Engineer: The target is a circadian clock protein: MTAAAMEQDGYNLRLYVAGQTPKSVAALANLKKLCETHLPGRYTIEVIDLMKDPALAQRDQIVAIPTLIRQLPEPLKRIIGDLSNAEKVLVGLDIAPS

The starting minibinder is: SEEELEEIEKEFEEALKEFKKNKGKYSKEQLKIGKKLLKLLAKLIKIASKKEGVEVDEDNFEGAFYVYMKLPGKEAYEVLEKVIISYYEEYKR

The two are predicted to dock like this:
Amino acid sequence: MTAAAMEQDGYNLRLYVAGQTPKSVAALANLKKLCETHLPGRYTIEVIDLMKDPALAQRDQIVAIPTLIRQLPEPLKRIIGDLSNAEKVLVGLDIAPS
Amino acid sequence: SEEELEEIEKEFEEALKEFKKNKGKYSKEQLKIGKKLLKLLAKLIKIASKKEGVEVDEDNFEGAFYVYMKLPGKEAYEVLEKVIISYYEEYKR
Repeated sequence: MTAAAMEQDGYNLRLYVAGQTPKSVAALANLKKLCETHLPGRYTIEVIDLMKDPALAQRDQIVAIPTLIRQLPEPLKRIIGDLSNAEKVLVGLDIAPS
Repeated sequence: SEEELEEIEKEFEEALKEFKKNKGKYSKEQLKIGKKLLKLLAKLIKIASKKEGVEVDEDNFEGAFYVYMKLPGKEAYEVLEKVIISYYEEYKR
């Protein structure tokens, strides 16, 4: 184990969904695949169901479902959609190949 | 196209004026205008995102609309207005 054992040195991601829609299910699956491929051991994913807590849509200014937010590293990055194009998602999250 | 963007922007700004004119009424009319604003915003973002190669669908924005409608009535409209204006201003940059 390495610096990654500190668990906060990577990417903190939130995926906002509204129930179990096909787009939301696909977005989560795509996100998990992308993170395991490109960020193994270096990410956290929190899934937020806005149907259970609608006030979070206001707090985090969500206008589309699903929406992915990278909270860390700063600055915030926001990506809308089902996250089906991994290359575009990596660019949007500012994940550079090493 | 730029002509398409200008037409959508004009329609958005007209709808925003109508939405603000109905402020405080919290009516079915304001609800219809709010949905229209989100759909127009989605079209603007879709076109801008297409230039960057990002796939965005108007249905993504409709889903969020229904989330906002679960807030208490007055709060829902005020919150929706603020969020829509914030996104439009960011888009215009």

Where do they meet?

Analyst: Binder helices 3 and 4 cover the target's helical Pro54 to Gln58 and its Gln61 to Ile65 loop, while a binder loop reaches target Ile80 and Lys88. All structures and binding effects here are computed, not measured.

Engineer: Is the variant with Phe61 to Trp and Ala64 to Met likely to gain or lose affinity?

Analyst: Likely to lose it. In the parent, the best design so far, both residues rest on target Val63 and Ala64. Larger ones may crowd that loop, but no reliable pose emerges.

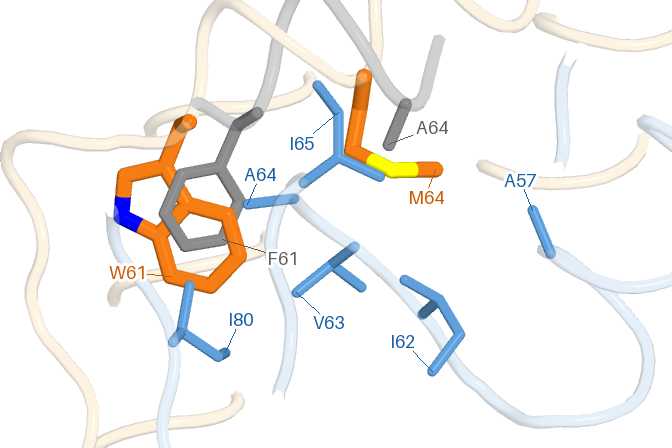
Phe61 to Trp and Ala64 to Met near target Val63 and Ala64, with old side chains gray, new ones orange and target residues blue. In every panel, a dashed line is a polar contact in that particular model; the discussion ignores those that don't recur across predictions.

Engineer: Any binding penalty from Ala64 to Leu alone?

Analyst: Yes, a predicted penalty. The variant cannot be placed confidently, and space against target Val63 and Ala64 is probably limited.

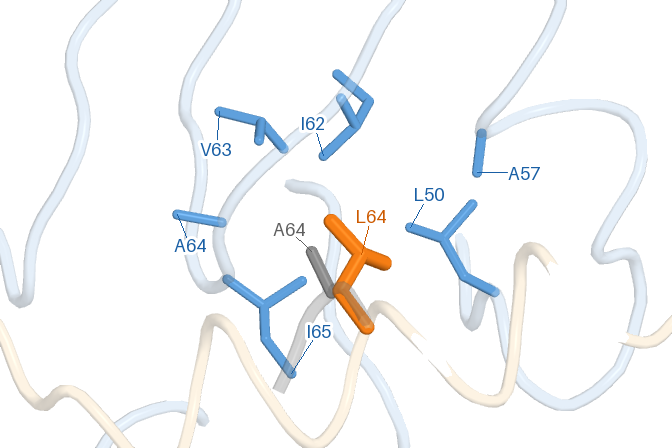
Ala64 to Leu near target Val63 and Ala64.

Engineer: How does binding shift with Leu38 to Val and Phe61 to Arg?

Analyst: Downward, in the prediction. Leu38 only grazes target Val63, whereas Phe61 lies against it. Arginine may suit that nonpolar patch poorly, though the pose is uncertain and neither change is isolated.

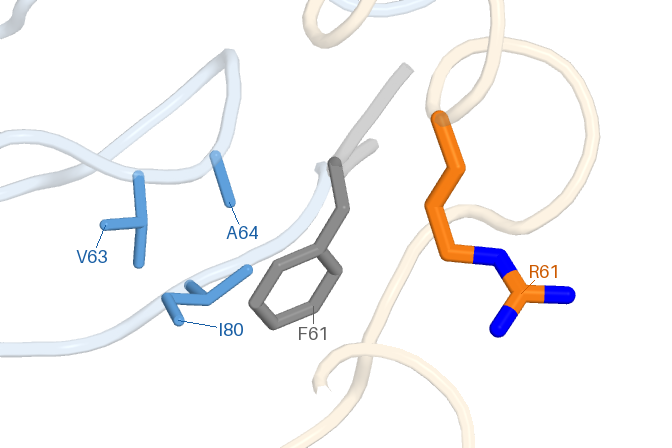
Phe61 to Arg, overlaid on the parent's pose, near target Val63, Ala64 and Ile80.

Engineer: True or false: with Gly24 to Asp, Asn60 to Asp and Ala64 to Gly, binding falls below the parent's.

Analyst: False; predicted binding improves, and all three carry forward. Asp60 keeps the backbone hydrogen bond with target Ile65 and adds a salt bridge to target Lys23. Binder Glu90 also pairs with target Arg78. Gly64 retains little contact, and position 24 has no steady contact either way. Charge pairing plausibly helps, but credit cannot be divided.

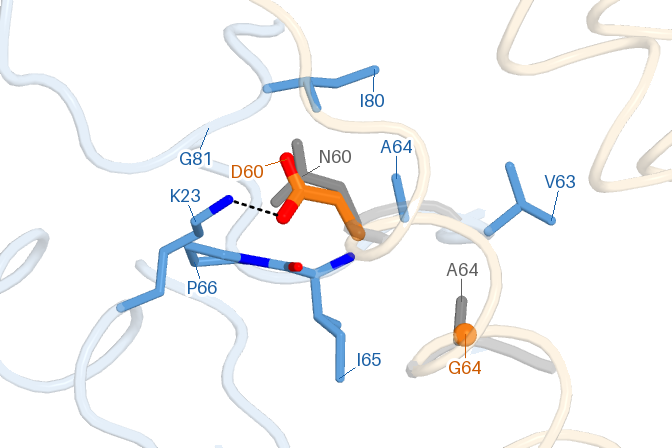
Asn60 to Asp and Ala64 to Gly near target Lys23, Val63 and Ile65.

Engineer: Is Val54 to Tyr with Lys82 to Asp a gain-of-binding variant?

Analyst: Yes, a predicted gain, making it the parent. Tyrosine lies against target Lys88, which valine hardly reached, so its larger surface may help. Neither residue at 82 makes lasting contact. Elsewhere, binder Ser86 gains a hydrogen bond to target Gln61.

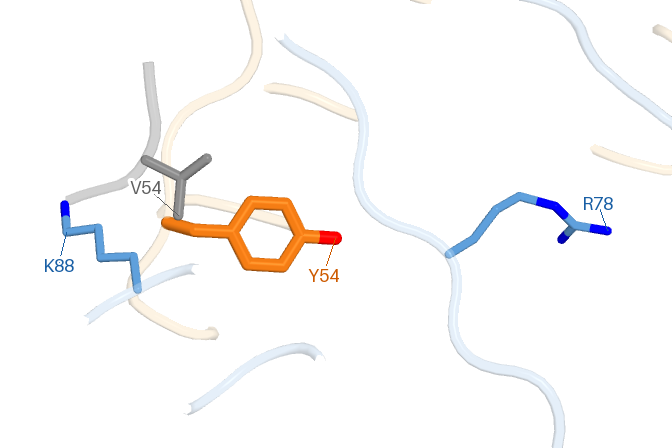
Val54 to Tyr near target Arg78 and Lys88.

Engineer: Assess Phe61 to Ala, Tyr68 to Trp and Lys70 to Arg together.

Analyst: Likely to lose much affinity, with no dependable pose. In the parent, Phe61 covers target Val63, Ala64 and Ile80, Tyr68 hydrogen-bonds to the target backbone at Ala57 and Ile62, and Lys70 meets target Met51 and Pro54. Any of these could be disrupted.

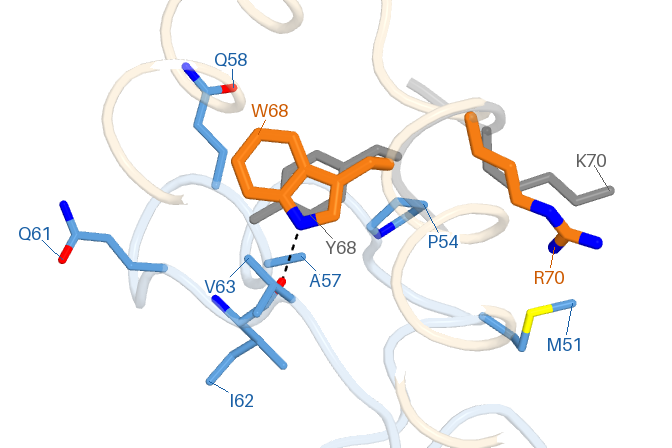
Tyr68 to Trp and Lys70 to Arg near target Pro54, Ala57 and Ile62.

Engineer: Any penalty from Asp57 to Ala, Phe65 to Leu and Tyr68 to Phe?

Analyst: Yes, one is predicted. Ala57 gives up a salt bridge to target Lys23, and Phe68, lacking the hydroxyl, loses both backbone hydrogen bonds. Either loss could matter. Position 65 only brushes target Val63 before and after.

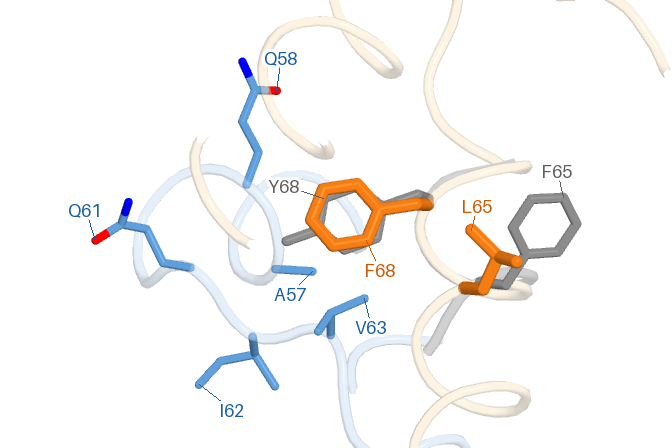
Tyr68 to Phe and Phe65 to Leu near target Ala57, Ile62 and Val63.

Engineer: How does binding shift, if at all, with Tyr68 to Leu?

Analyst: Modelled binding shifts downward. Leucine touches target Val63 but loses the packing and hydrogen bonds at target Ala57 and Ile62, suggesting that tyrosine's reach and hydroxyl suit this spot.

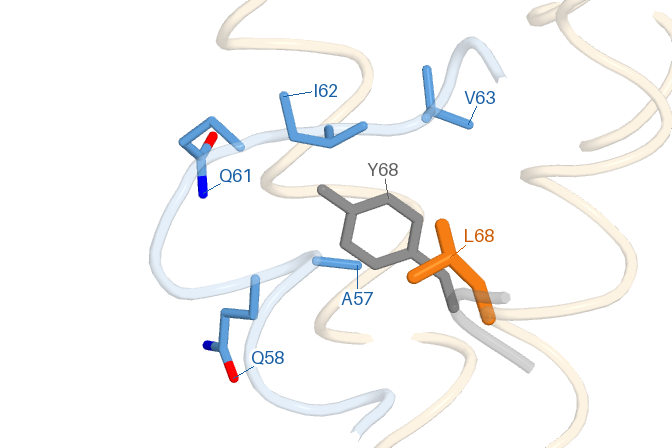
Tyr68 to Leu near target Ala57, Ile62 and Val63.

Engineer: True or false: Val79 to Ala weakens binding.

Analyst: False; it is predicted to bind better and is kept. Alanine still meets target Gln58, while binder Leu38 and Tyr68 now press on target Val63. The smaller side chain may let the surfaces settle closer.

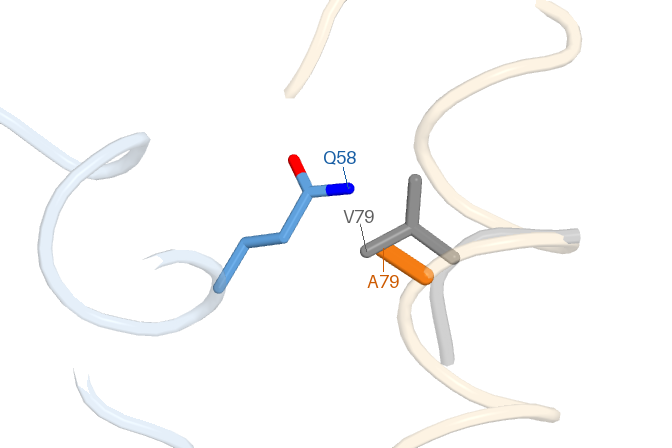
Val79 to Ala near target Gln58.

Engineer: Should Val83 to Leu count as a gain?

Analyst: No, predicted binding drops sharply. Leucine keeps valine's contacts with target Gln61 and Val63, but binder Leu38 and Tyr68 come off Val63. Its extra length may prop the surfaces apart.

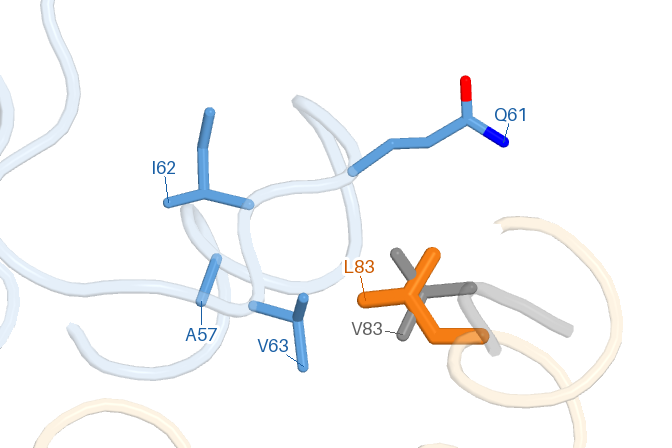
Val83 to Leu near target Gln61 and Val63.

Engineer: Assess the variant with Gly53 to Arg, Asp60 to Ala and Leu71 to Val.

Analyst: Likely to lose affinity. Position 53 loses its backbone hydrogen bond to target Lys88, position 60 its salt bridge to target Lys23, and position 71 its contact with target Ala55. Each may contribute.

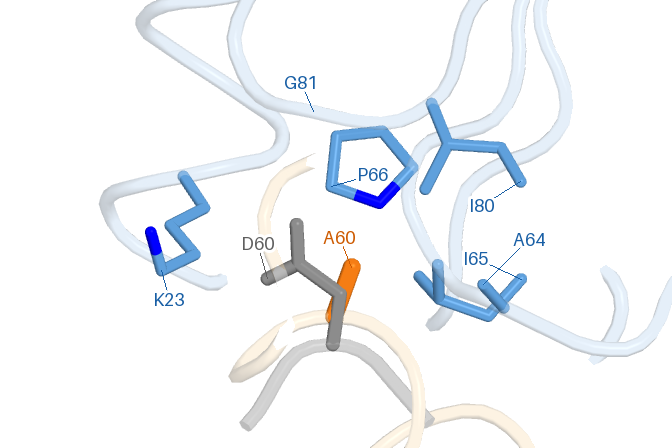
Asp60 to Ala near target Lys23 and Ile65.

Engineer: Any penalty from Leu38 to Lys with Glu75 to Trp?

Analyst: Yes, a large predicted one, with no trustworthy pose. Leu38 sits on target Val63, while Glu75 scarcely reaches target Gln58. Burying a charge against valine could be costly, though tryptophan may share the blame.

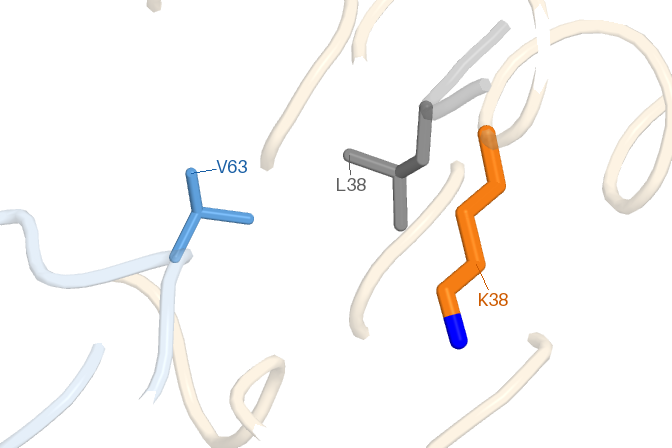
Leu38 to Lys, overlaid on the parent's pose, near target Val63.

Engineer: How does binding shift with Tyr54 to Ser and Leu80 to Phe?

Analyst: Downward, as computed. In the current parent, Tyr54 contacts target Ile79, Ile80 and Lys88 and hydrogen-bonds to Ile80's backbone. Serine, apparently too short, only grazes Lys88. Binder position 80 also loses its faint contact with target Val63.

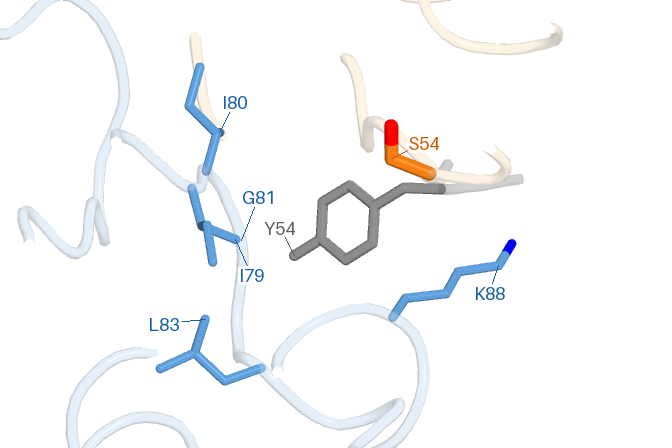
Tyr54 to Ser near target Ile79, Ile80 and Lys88.

Engineer: True or false: with Tyr54 to Arg, Lys70 to Ser and Glu90 to Asp, binding no longer matches the parent's.

Analyst: True, it is expected to bind less well. Arginine fails to replace tyrosine's contacts with the target strand, serine largely leaves target Met51 and Pro54, and the shorter Asp90 loses the salt bridge to target Arg78. Their separate costs are unknown.

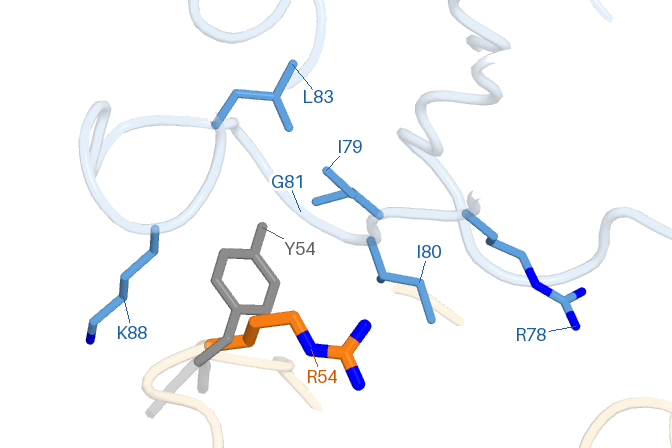
Tyr54 to Arg near target Arg78, Ile80 and Lys88.

Engineer: Is Leu38 to Gln with Leu71 to Ala a gain-of-binding variant?

Analyst: No, the predicted loss is large. Position 38 leaves target Val63, and position 71, formerly against target Pro54 and Ala55, only skims Pro54. Losing two nonpolar contacts probably explains it.

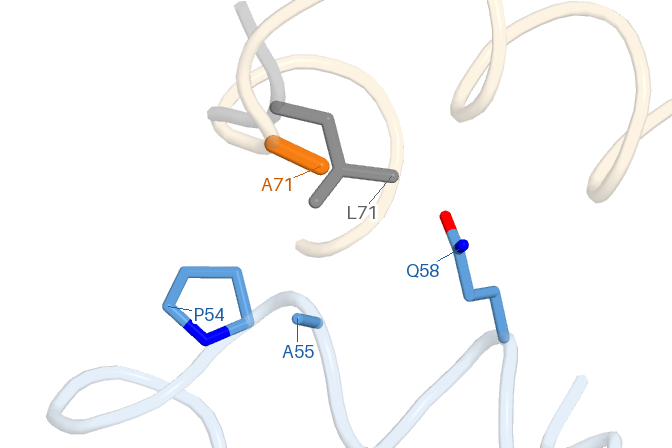
Leu71 to Ala near target Pro54 and Ala55.

Engineer: Is Leu80 to Met likely to gain or lose affinity?

Analyst: Likely neither; predicted affinity holds, and the parent stays. Leucine hardly meets target Val63 and methionine makes no lasting contact, consistent with a peripheral position.

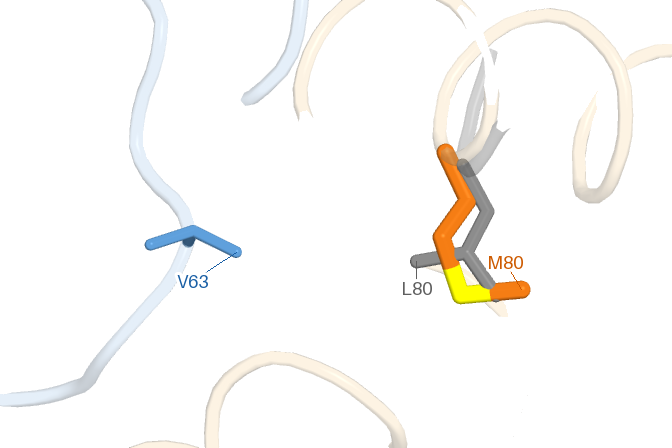
Leu80 to Met near target Val63.

Engineer: Any penalty from Leu71 to Gln?

Analyst: Yes, a modelled penalty. Leucine's packing against target Pro54 and Ala55 gives way to glancing contacts, suggesting that this patch prefers a nonpolar partner.

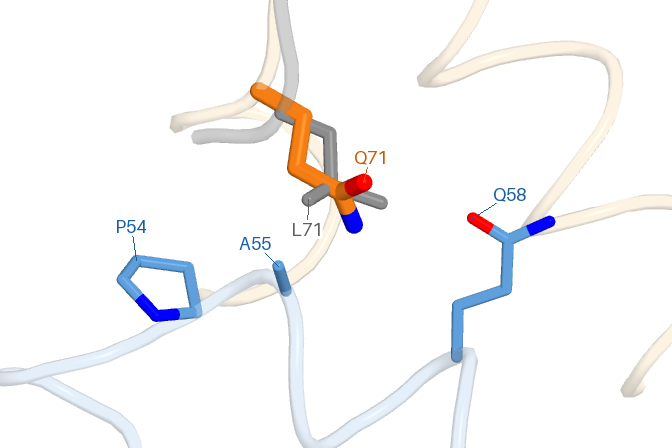
Leu71 to Gln near target Pro54, Ala55 and Gln58.

Engineer: How does binding shift with Glu3 to Lys?

Analyst: Upward, in the prediction, so it is kept. Neither residue at this helix 1 position steadily touches the target. Binder Asp82 gains a hydrogen bond to target Gln58, and binder Val83 packs there too, but the contacts do not explain how this distant change helps.

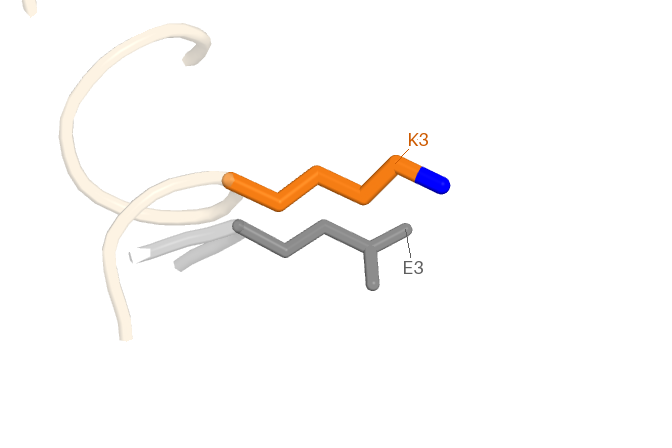
Glu3 to Lys, with no target residue close enough to draw.

Engineer: Which design is best overall?

Analyst: That variant, predicted to bind far better than the start. It carries Glu3 to Lys, Gly24 to Asp, Val54 to Tyr, Asn60 to Asp, Ala64 to Gly, Val79 to Ala and Lys82 to Asp: SEKELEEIEKEFEEALKEFKKNKDKYSKEQLKIGKKLLKLLAKLIKIASKKEGYEVDEDDFEGGFYVYMKLPGKEAYEALEDVIISYYEEYKR

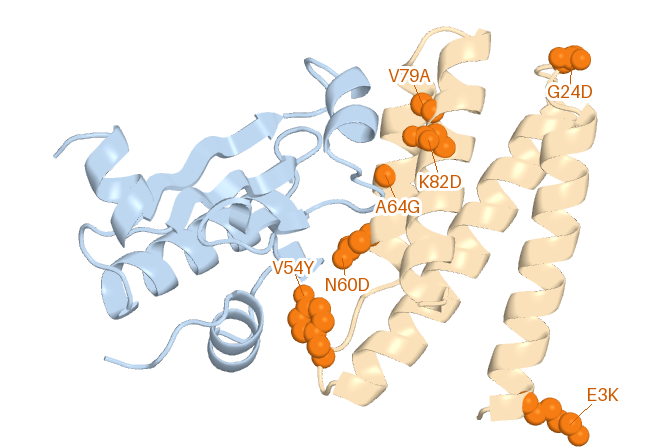
The final complex, with the target pale blue, the binder pale orange and changed side chains as orange spheres.

Engineer: What does this target want from a binder?

Analyst: The predictions favor a nonpolar center, with binder Leu38, Phe61 and Val83 around target Val63, and binder Leu71 on target Pro54 and Ala55. Binder tyrosines at 54, 68 and 87 both pack and hydrogen-bond to the target's backbone. Acidic side chains at 57 and 60 pair with target Lys23, and one at 90 with target Arg78, though support for these comes from combined changes.

They also favor small residues at binder positions 64 and 79. Avoid extra bulk at 64 or 83, a polar residue at 71, and trading Tyr68 for a shorter side chain without its hydroxyl.